Minibinder mutations against phage baseplate assembly protein V

The binder covered a surface made mostly of loops, with a short stretch of strand at one edge, on phage baseplate assembly protein V from Pseudomonadota. The target sequence may represent a single domain of that protein. All structures and binding outcomes here were predicted by computation, and none was measured.

Target sequence: MSAAPFFGKYRGTVVNNIDPLQIGRIQAMVPDVAGLIPSSWAMPCVPVAGINMGVFTVPPIGAGVWMEFERGDPDYPIWVGGYWGSAAETPLLAHAVPPGL

Starting binder, an 84-residue minibinder: SMEAELERLLEEVLAAHRAFMRKKAREASGGGVSEEELAEADEEVERRHRKFARMSRKADKKANPETRAIMLRLVQRLMDAYAQ

Predicted complex (target, then binder):
């Protein structure tokens, strides 16, 4: 295709996490790539996967996710991790003890 | 127009999605729909979605406020369909 490739990580927001194929796919808004249009189904990049083995987690609607694209092609997104947009979004337990105690 | 083309492409996505949802409903009622049939129907939705997305990226580069408002309405229709 003649369009410029999208290499590296892009911020996304989960808009659909009910994957009909049940393999951990999500759809996300990725403004820097697709503006307001949700992505196609993004394959998960998990720490480990094999037959009946691996880490299976699905981010909730509205969660921040890091997006990459197979060979830079925006038609083939991958979600590769999560991020929090603010301290308010982080787990409360992470802040229960001051640093250094 | 660019807006008319986007609406036409969105209708193609919605039609593919309705066909997928009909197969999914049949599978849920024991109607003999295989995993392969559902995957094929999902892939058709994916193909139409990608086509719509490619045109939307072109439109977004040229968007004025009025065009952006139209695009937001189209996105809402798509999101509503996918939520069901």

In the starting model, the binder's second helix lay along target residues I37 to W41 and reached target R25 and D75. The third helix met target V15, Q27 and L36 to P38, while the first touched target P20. Each mutant was built on the best design so far, called the template, and compared with it. Below, target residues are labelled as such, and all others belong to the binder.

1. R50→K changed a helix 2 arginine that lay against target D75 and Y76 and hydrogen-bonded to the backbone of the former. The binder with this mutation was predicted to match the template, which stayed in place. Lysine kept the backbone bond and traded contact with target Y76 for target S40. Either long, positive side chain appeared to suit this spot beside an aspartate.

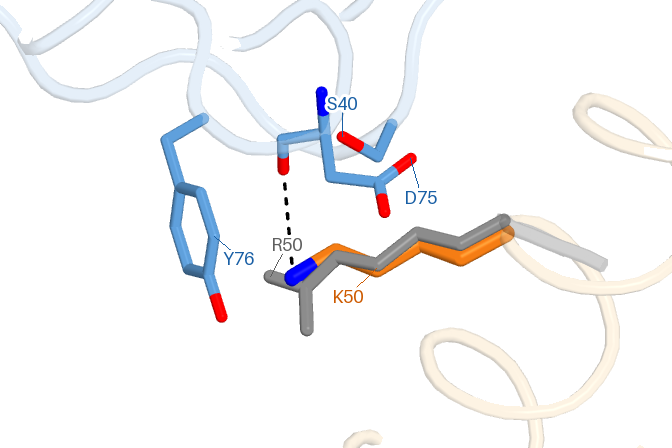
R50→K near target S40, D75 and Y76, with the old side chain in gray, the new one in orange and target residues in blue. Throughout, dashed lines are the polar contacts of just the one model drawn; only those that persist from model to model count as bonds in the text.

2. A39→W, R57→H and L78→W were made together. A39 had grazed target L21, R57 had touched target A34 and P74 and formed a salt bridge with target D75, and L78 had rested on target P38. This mutant probably bound worse, by prediction, and was dropped. It could not be placed reliably on the target. A lost salt bridge or crowding by the tryptophans might have been responsible, but the effects could not be separated.

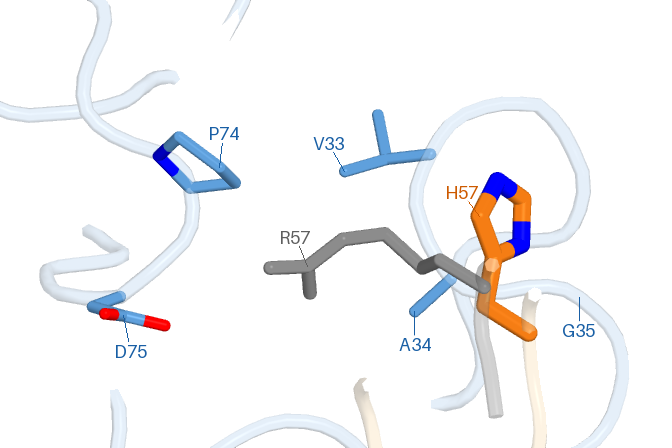
R57→H near target V33, A34, G35, P74 and D75.

3. D42→H, R50→Y and L78→E altered, respectively, a salt bridge partner of target R25, the arginine beside target D75 and Y76, and the leucine on target P38. Against this mutant, the template was expected to be the far better binder. No trustworthy binding position emerged. The mutations removed charges that complemented the target and put an acid where a nonpolar contact had been, so no single one could be blamed.

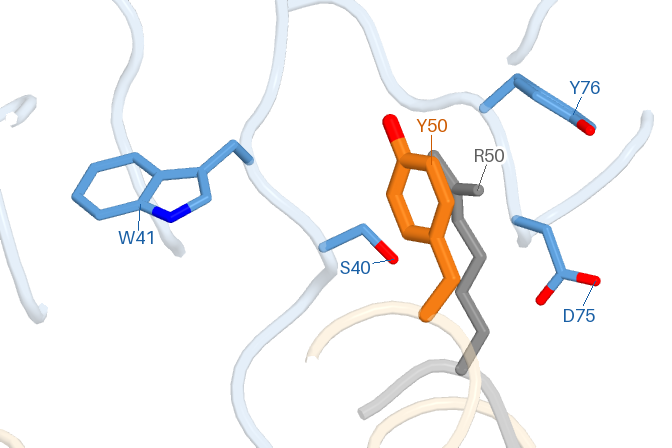
R50→Y near target S40, W41, D75 and Y76.

4. E46→Q, H49→Y and Y82→F came as a set. E46 had touched target S40 and W41, hydrogen-bonding to the latter, H49 had run along target P38 to S40 with bonds to the backbone, and Y82 had leaned on target Q27. The binder with these mutations was predicted to outbind the template and replaced it. Y49 kept the backbone bonds to target P38 and S39 and added a hydrogen bond to target Q27. Q46 simply lay against target W41, and F82 brushed target N16 and Q27. Tyrosine's longer reach and the removal of a negative charge were both plausible benefits, though this comparison isolated neither.

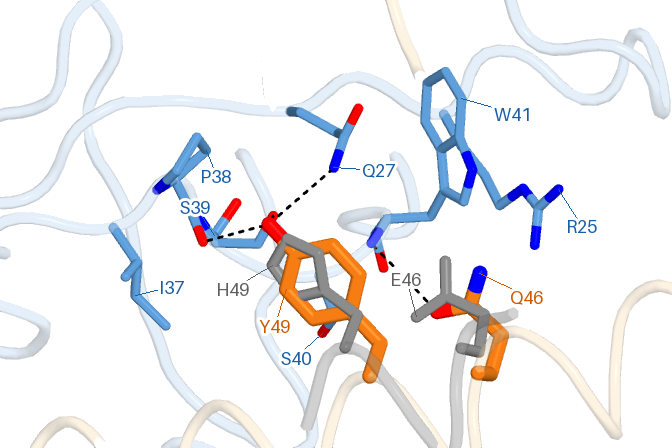
H49→Y and E46→Q near target R25, Q27 and I37 to W41.

5. L78→F enlarged a helix 3 residue that now only skimmed target P38. This mutant probably bound about equally, by prediction, and was not kept. The ring reached target Q27, while Y49 lost its bonds to target Q27 and S39. The added packing may have been offset by those losses.

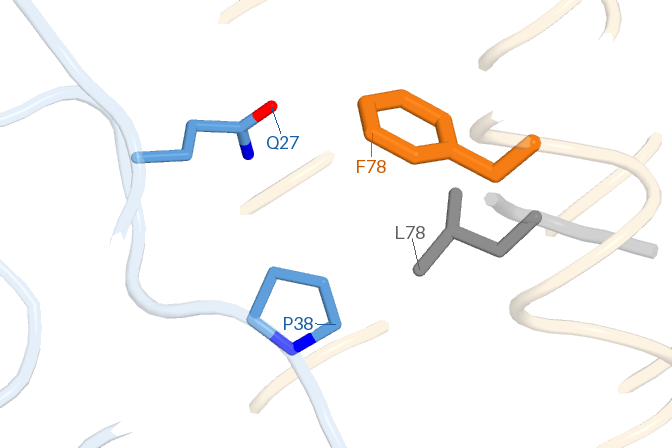
L78→F near target Q27 and P38.

6. R50→Y, this time alone, replaced the arginine lying on target D75 and Y76. The template was expected to remain the better binder. Tyrosine reproduced both the packing and the backbone bond, although Q46 came away from target W41. Since lysine had been tolerated, the likely missing feature was positive charge near target D75.

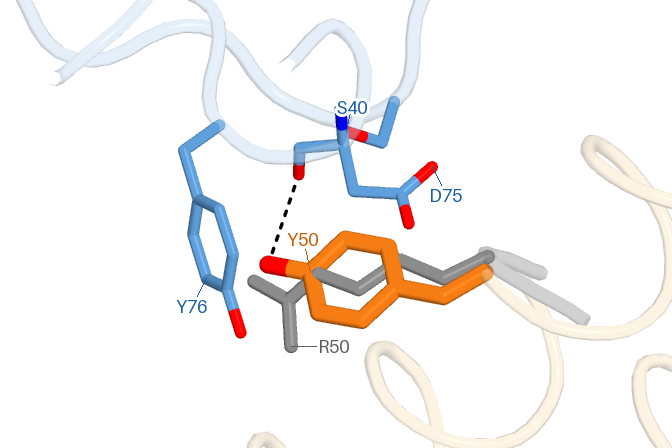
R50→Y near target S40, D75 and Y76.

7. Q46→E restored the starting residue at the position facing target W41. The binder with this reversal was predicted to underperform the template. Glutamate still touched the tryptophan, but Y49 lost its bond to target Q27. The two side chains are nearly the same shape, so the result suggested a preference for a neutral amide and supported a role for Q46 in the gain of mutant 4.

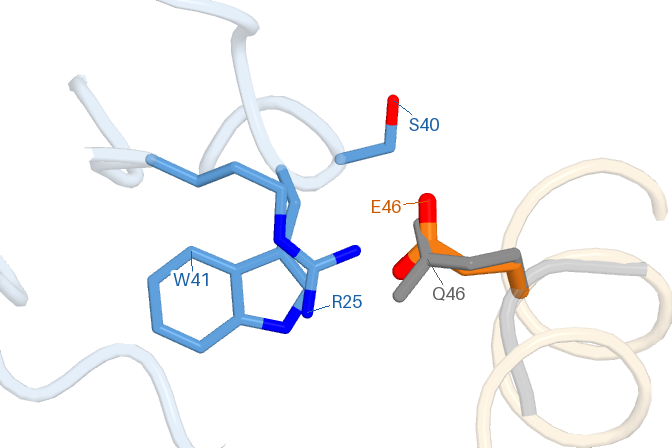
Q46→E near target R25, S40 and W41.

8. F82→A removed the ring that brushed target N16 and Q27. This mutant probably bound worse, according to the prediction. Alanine kept only a faint contact with target N16, M79 left target P38, and Y49 again lost its bond to target Q27. Despite its light contact, the ring may have helped seat this end of helix 3.

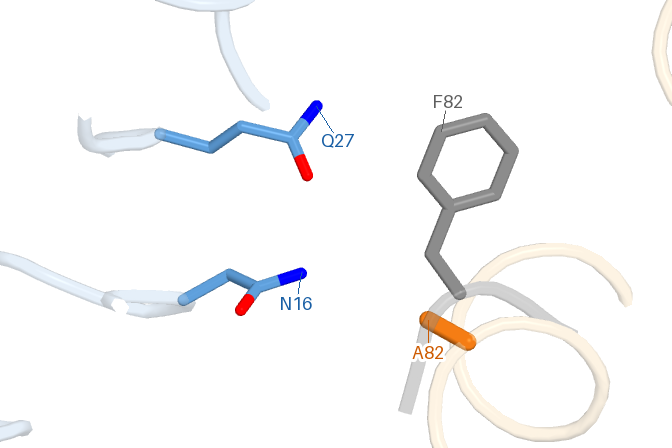
F82→A near target N16 and Q27.

9. S56→P changed a small helix 2 residue resting on target I37. The template was expected to be the better binder of the two. Proline kept the contact and helix 3 gained some packing, but Y49 lost its bonds to target Q27 and S39, and R54 stopped lying against target D75. Proline cannot donate a backbone hydrogen bond and may have distorted the helix carrying these residues.

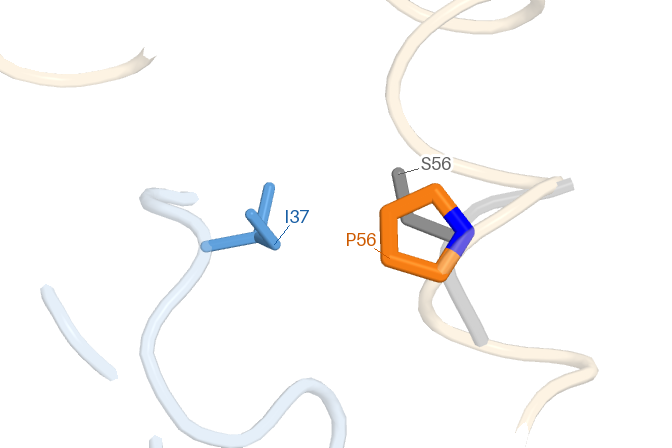
S56→P near target I37.

10. R57→F replaced the arginine that touched target A34 and P74 and paired with target D75. The binder with this mutation was predicted to fall short of the template. Phenylalanine held on to target A34 alone, and R54 also lost its packing on target D75. Losing the salt bridge was the likely cost, consistent with the histidine in mutant 2.

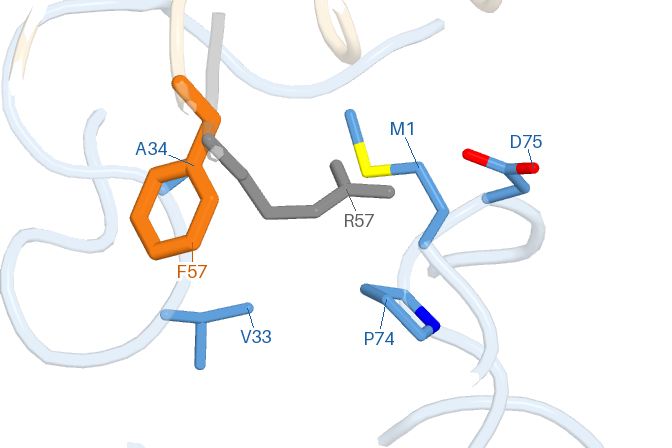
R57→F near target M1, V33, A34, P74 and D75.

11. K24→M changed a helix 1 lysine that hydrogen-bonded to the backbone of target P20. Predicted binding was probably about the same, and the lysine stayed. Methionine lay against the proline instead, so a nonpolar contact apparently could stand in for the polar one.

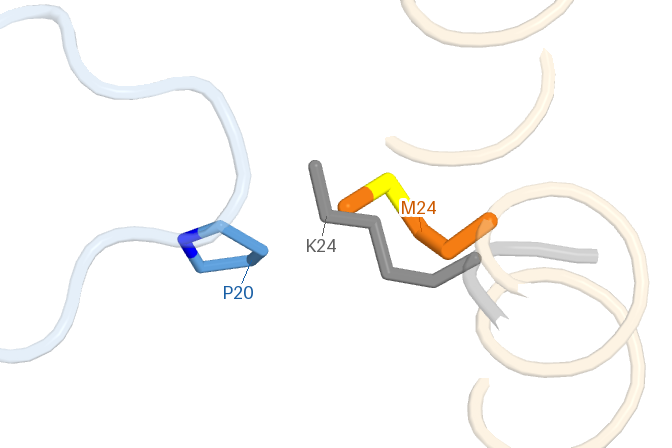
K24→M near target P20.

12. Q46→D put a shorter, acidic side chain in place of the glutamine on target W41. The template was expected to stay ahead as a binder. Aspartate left the tryptophan and formed a salt bridge with target R25, while Y49 lost its bonds to target Q27 and S39. As with glutamate, an acid seemed a poor fit here, even with a new ion pair.

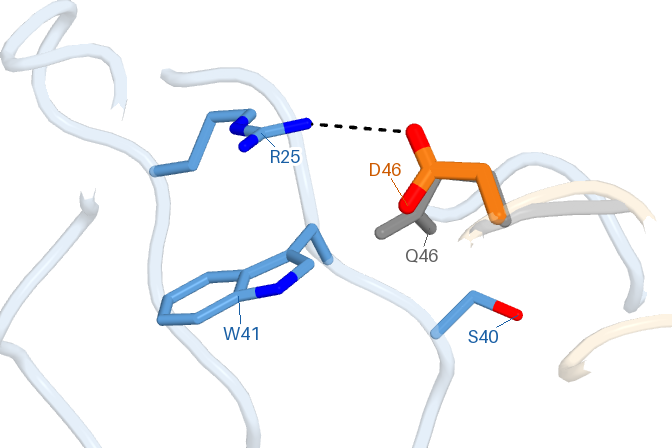
Q46→D near target R25, S40 and W41.

13. H17→Y changed a helix 1 residue with no consistent target contact. The binder with this mutation was predicted to outbind the template and took its place. Tyrosine made no consistent contact either. Elsewhere, D60 met target L36 and F82 settled on target Q27, while V75 left target L36 and Y49 lost its bonds to target Q27 and S39. The contacts did not explain the gain, but they showed that losing those Y49 bonds need not set a design back.

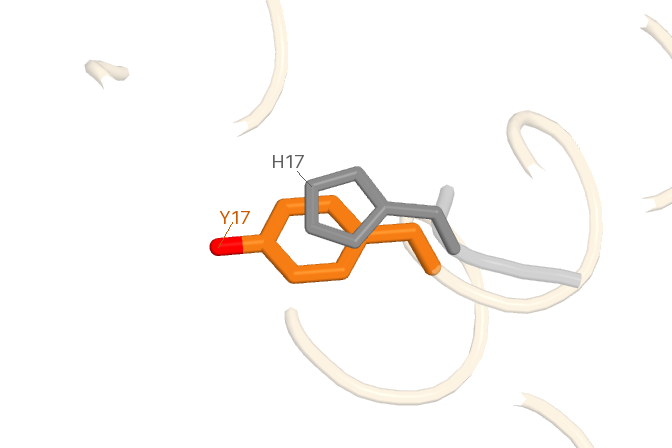
H17→Y, with no target residue near enough to be drawn.

14. Q46→Y placed an aromatic ring where glutamine lay against target W41. This mutant probably bound far worse, by prediction, and the model could not settle on a placement for it. The ring may have been too bulky for the space. Glutamine thus fared best of the residues tried at this position.

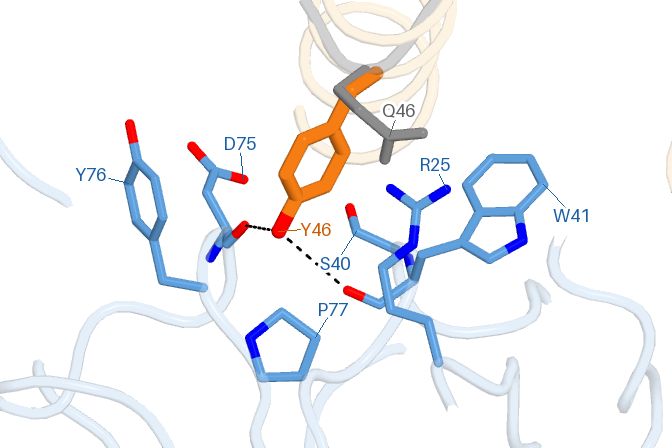
Q46→Y near target R25, S40, W41, D75, Y76 and P77.

15. Y49→F removed the hydroxyl from a tyrosine that covered target S39 and S40 and hydrogen-bonded to the backbone of target P38. The template was expected to remain the stronger binder. Phenylalanine touched the whole stretch from target P38 to W41 but made no hydrogen bond. Broader packing apparently did not make up for that polar anchor.

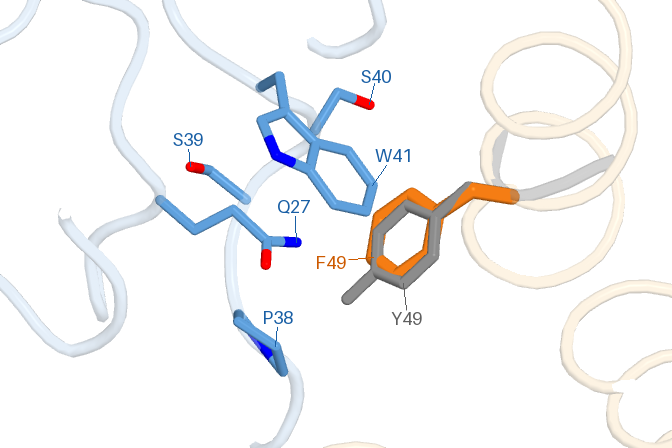
Y49→F near target Q27 and P38 to W41.

16. F20→V shrank a helix 1 residue that sat on target P20 and L21. The binder with this mutation was predicted to outperform the template and became the new one. Valine touched only target P20, while Y17 now reached target W41, K24 met target Q22 and V75 regained target L36. R57 lost target A34, and D60 lost target L36. The smaller side chain may have let helix 1 settle into a better fit.

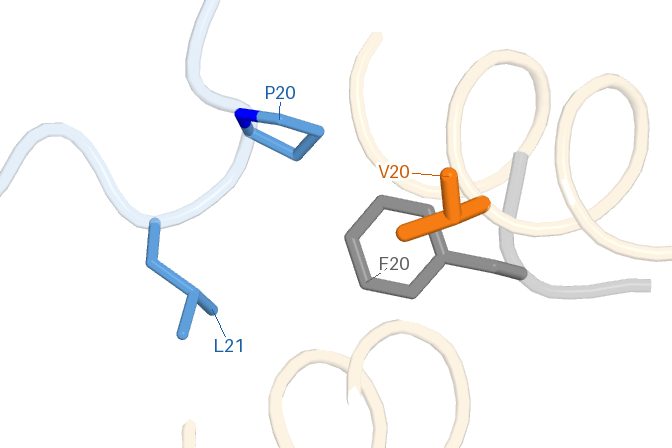
F20→V near target P20 and L21.

17. S56→D introduced a charge where serine rested on target I37. The prediction was that this mutant probably bound far worse, and it yielded no dependable model of the complex. A carboxylate pressed against a nonpolar side chain would give up water without gaining a partner. Together with the proline result, this suggested a need for a small, uncharged residue that leaves the helix intact.

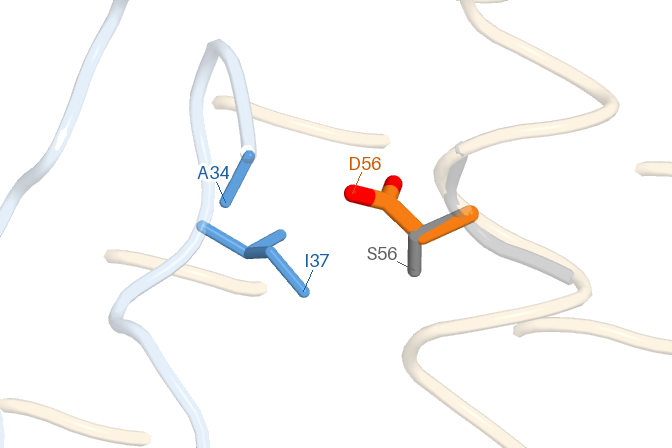
S56→D near target A34 and I37, drawn on the template's pose.

18. Y49→F was tried in the V20 background, where the tyrosine bonded to the backbone of target P38 and covered target S39 to W41. The template was again expected to be the better binder. Phenylalanine lay along target P38 to S40 without the hydrogen bond, and both Y17 and V45 lost target W41, although helix 3 gained contacts. The repeated result strengthened the case for the hydroxyl.

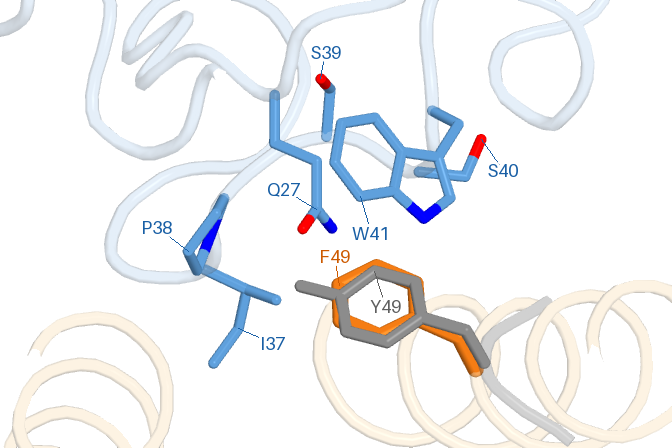
Y49→F near target Q27 and I37 to W41.

19. Y49→L replaced the same tyrosine, spanning target P38 to W41, with an aliphatic side chain. The binder with this mutation was predicted to underperform the template by a wide margin. Leucine reached only target S40, and Y17 and V45 again left target W41. New backbone bonds from K24 to target P20 and from Q46 to target W41 did not compensate. A larger loss than with phenylalanine suggested that the ring mattered as well as the hydroxyl.

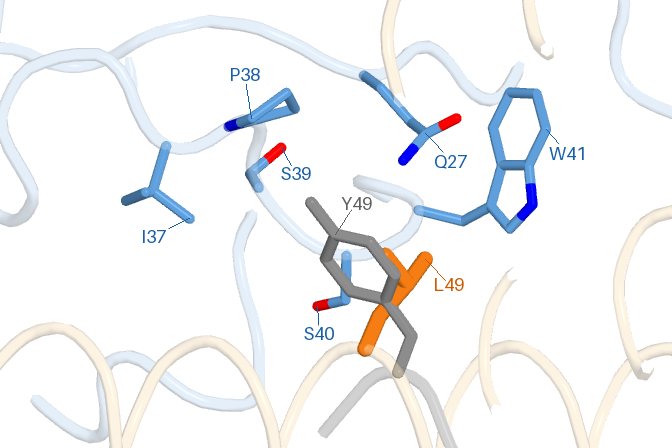
Y49→L near target Q27 and I37 to W41.

The best design overall was mutant 16, carrying H17→Y, F20→V, E46→Q, H49→Y and Y82→F. It was predicted to bind far better than the starting design, and its interface was modelled with confidence.

Final binder: SMEAELERLLEEVLAAYRAVMRKKAREASGGGVSEEELAEADEEVQRRYRKFARMSRKADKKANPETRAIMLRLVQRLMDAFAQ

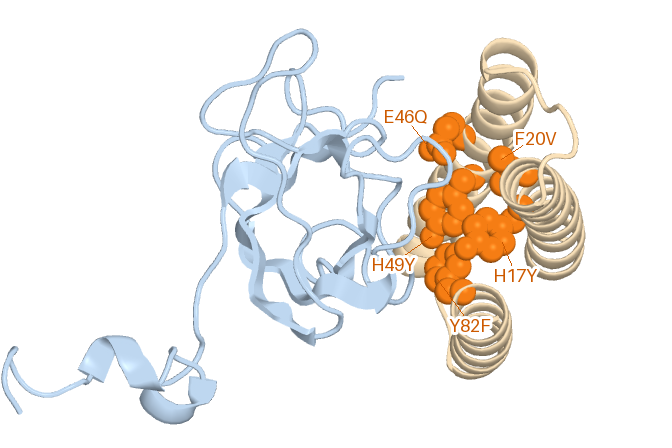
The final complex, with the target in pale blue, the binder in pale orange and the side chains that differ from the start as orange spheres.

The predictions favored an interface centred on the target's L36 to W41 loop. Position 49 did best with tyrosine, whose ring covered the loop while it hydrogen-bonded to the backbone of target P38. Target W41 was met by Y17, V45 and a neutral glutamine at 46. Target L36 and I37 were covered by F52, S56, R68, L72 and V75, though of these only S56 was varied.

Around that centre, the predictions favored positive charge near target D75, with arginine or lysine at 50 and arginine at 57. R54 also paired with target D75, and D42 with target R25, but neither was tested alone. Valine was preferred to phenylalanine at 20, against target P20, and a ring to alanine at 82, beside target N16 and Q27. Positions 24 and 78 each tolerated a nonpolar substitute. The changes to avoid, as modelled, were acids or a bulky ring at 46, loss of the hydroxyl or ring at 49, aromatic replacements at 50 and 57, and proline or aspartate at 56.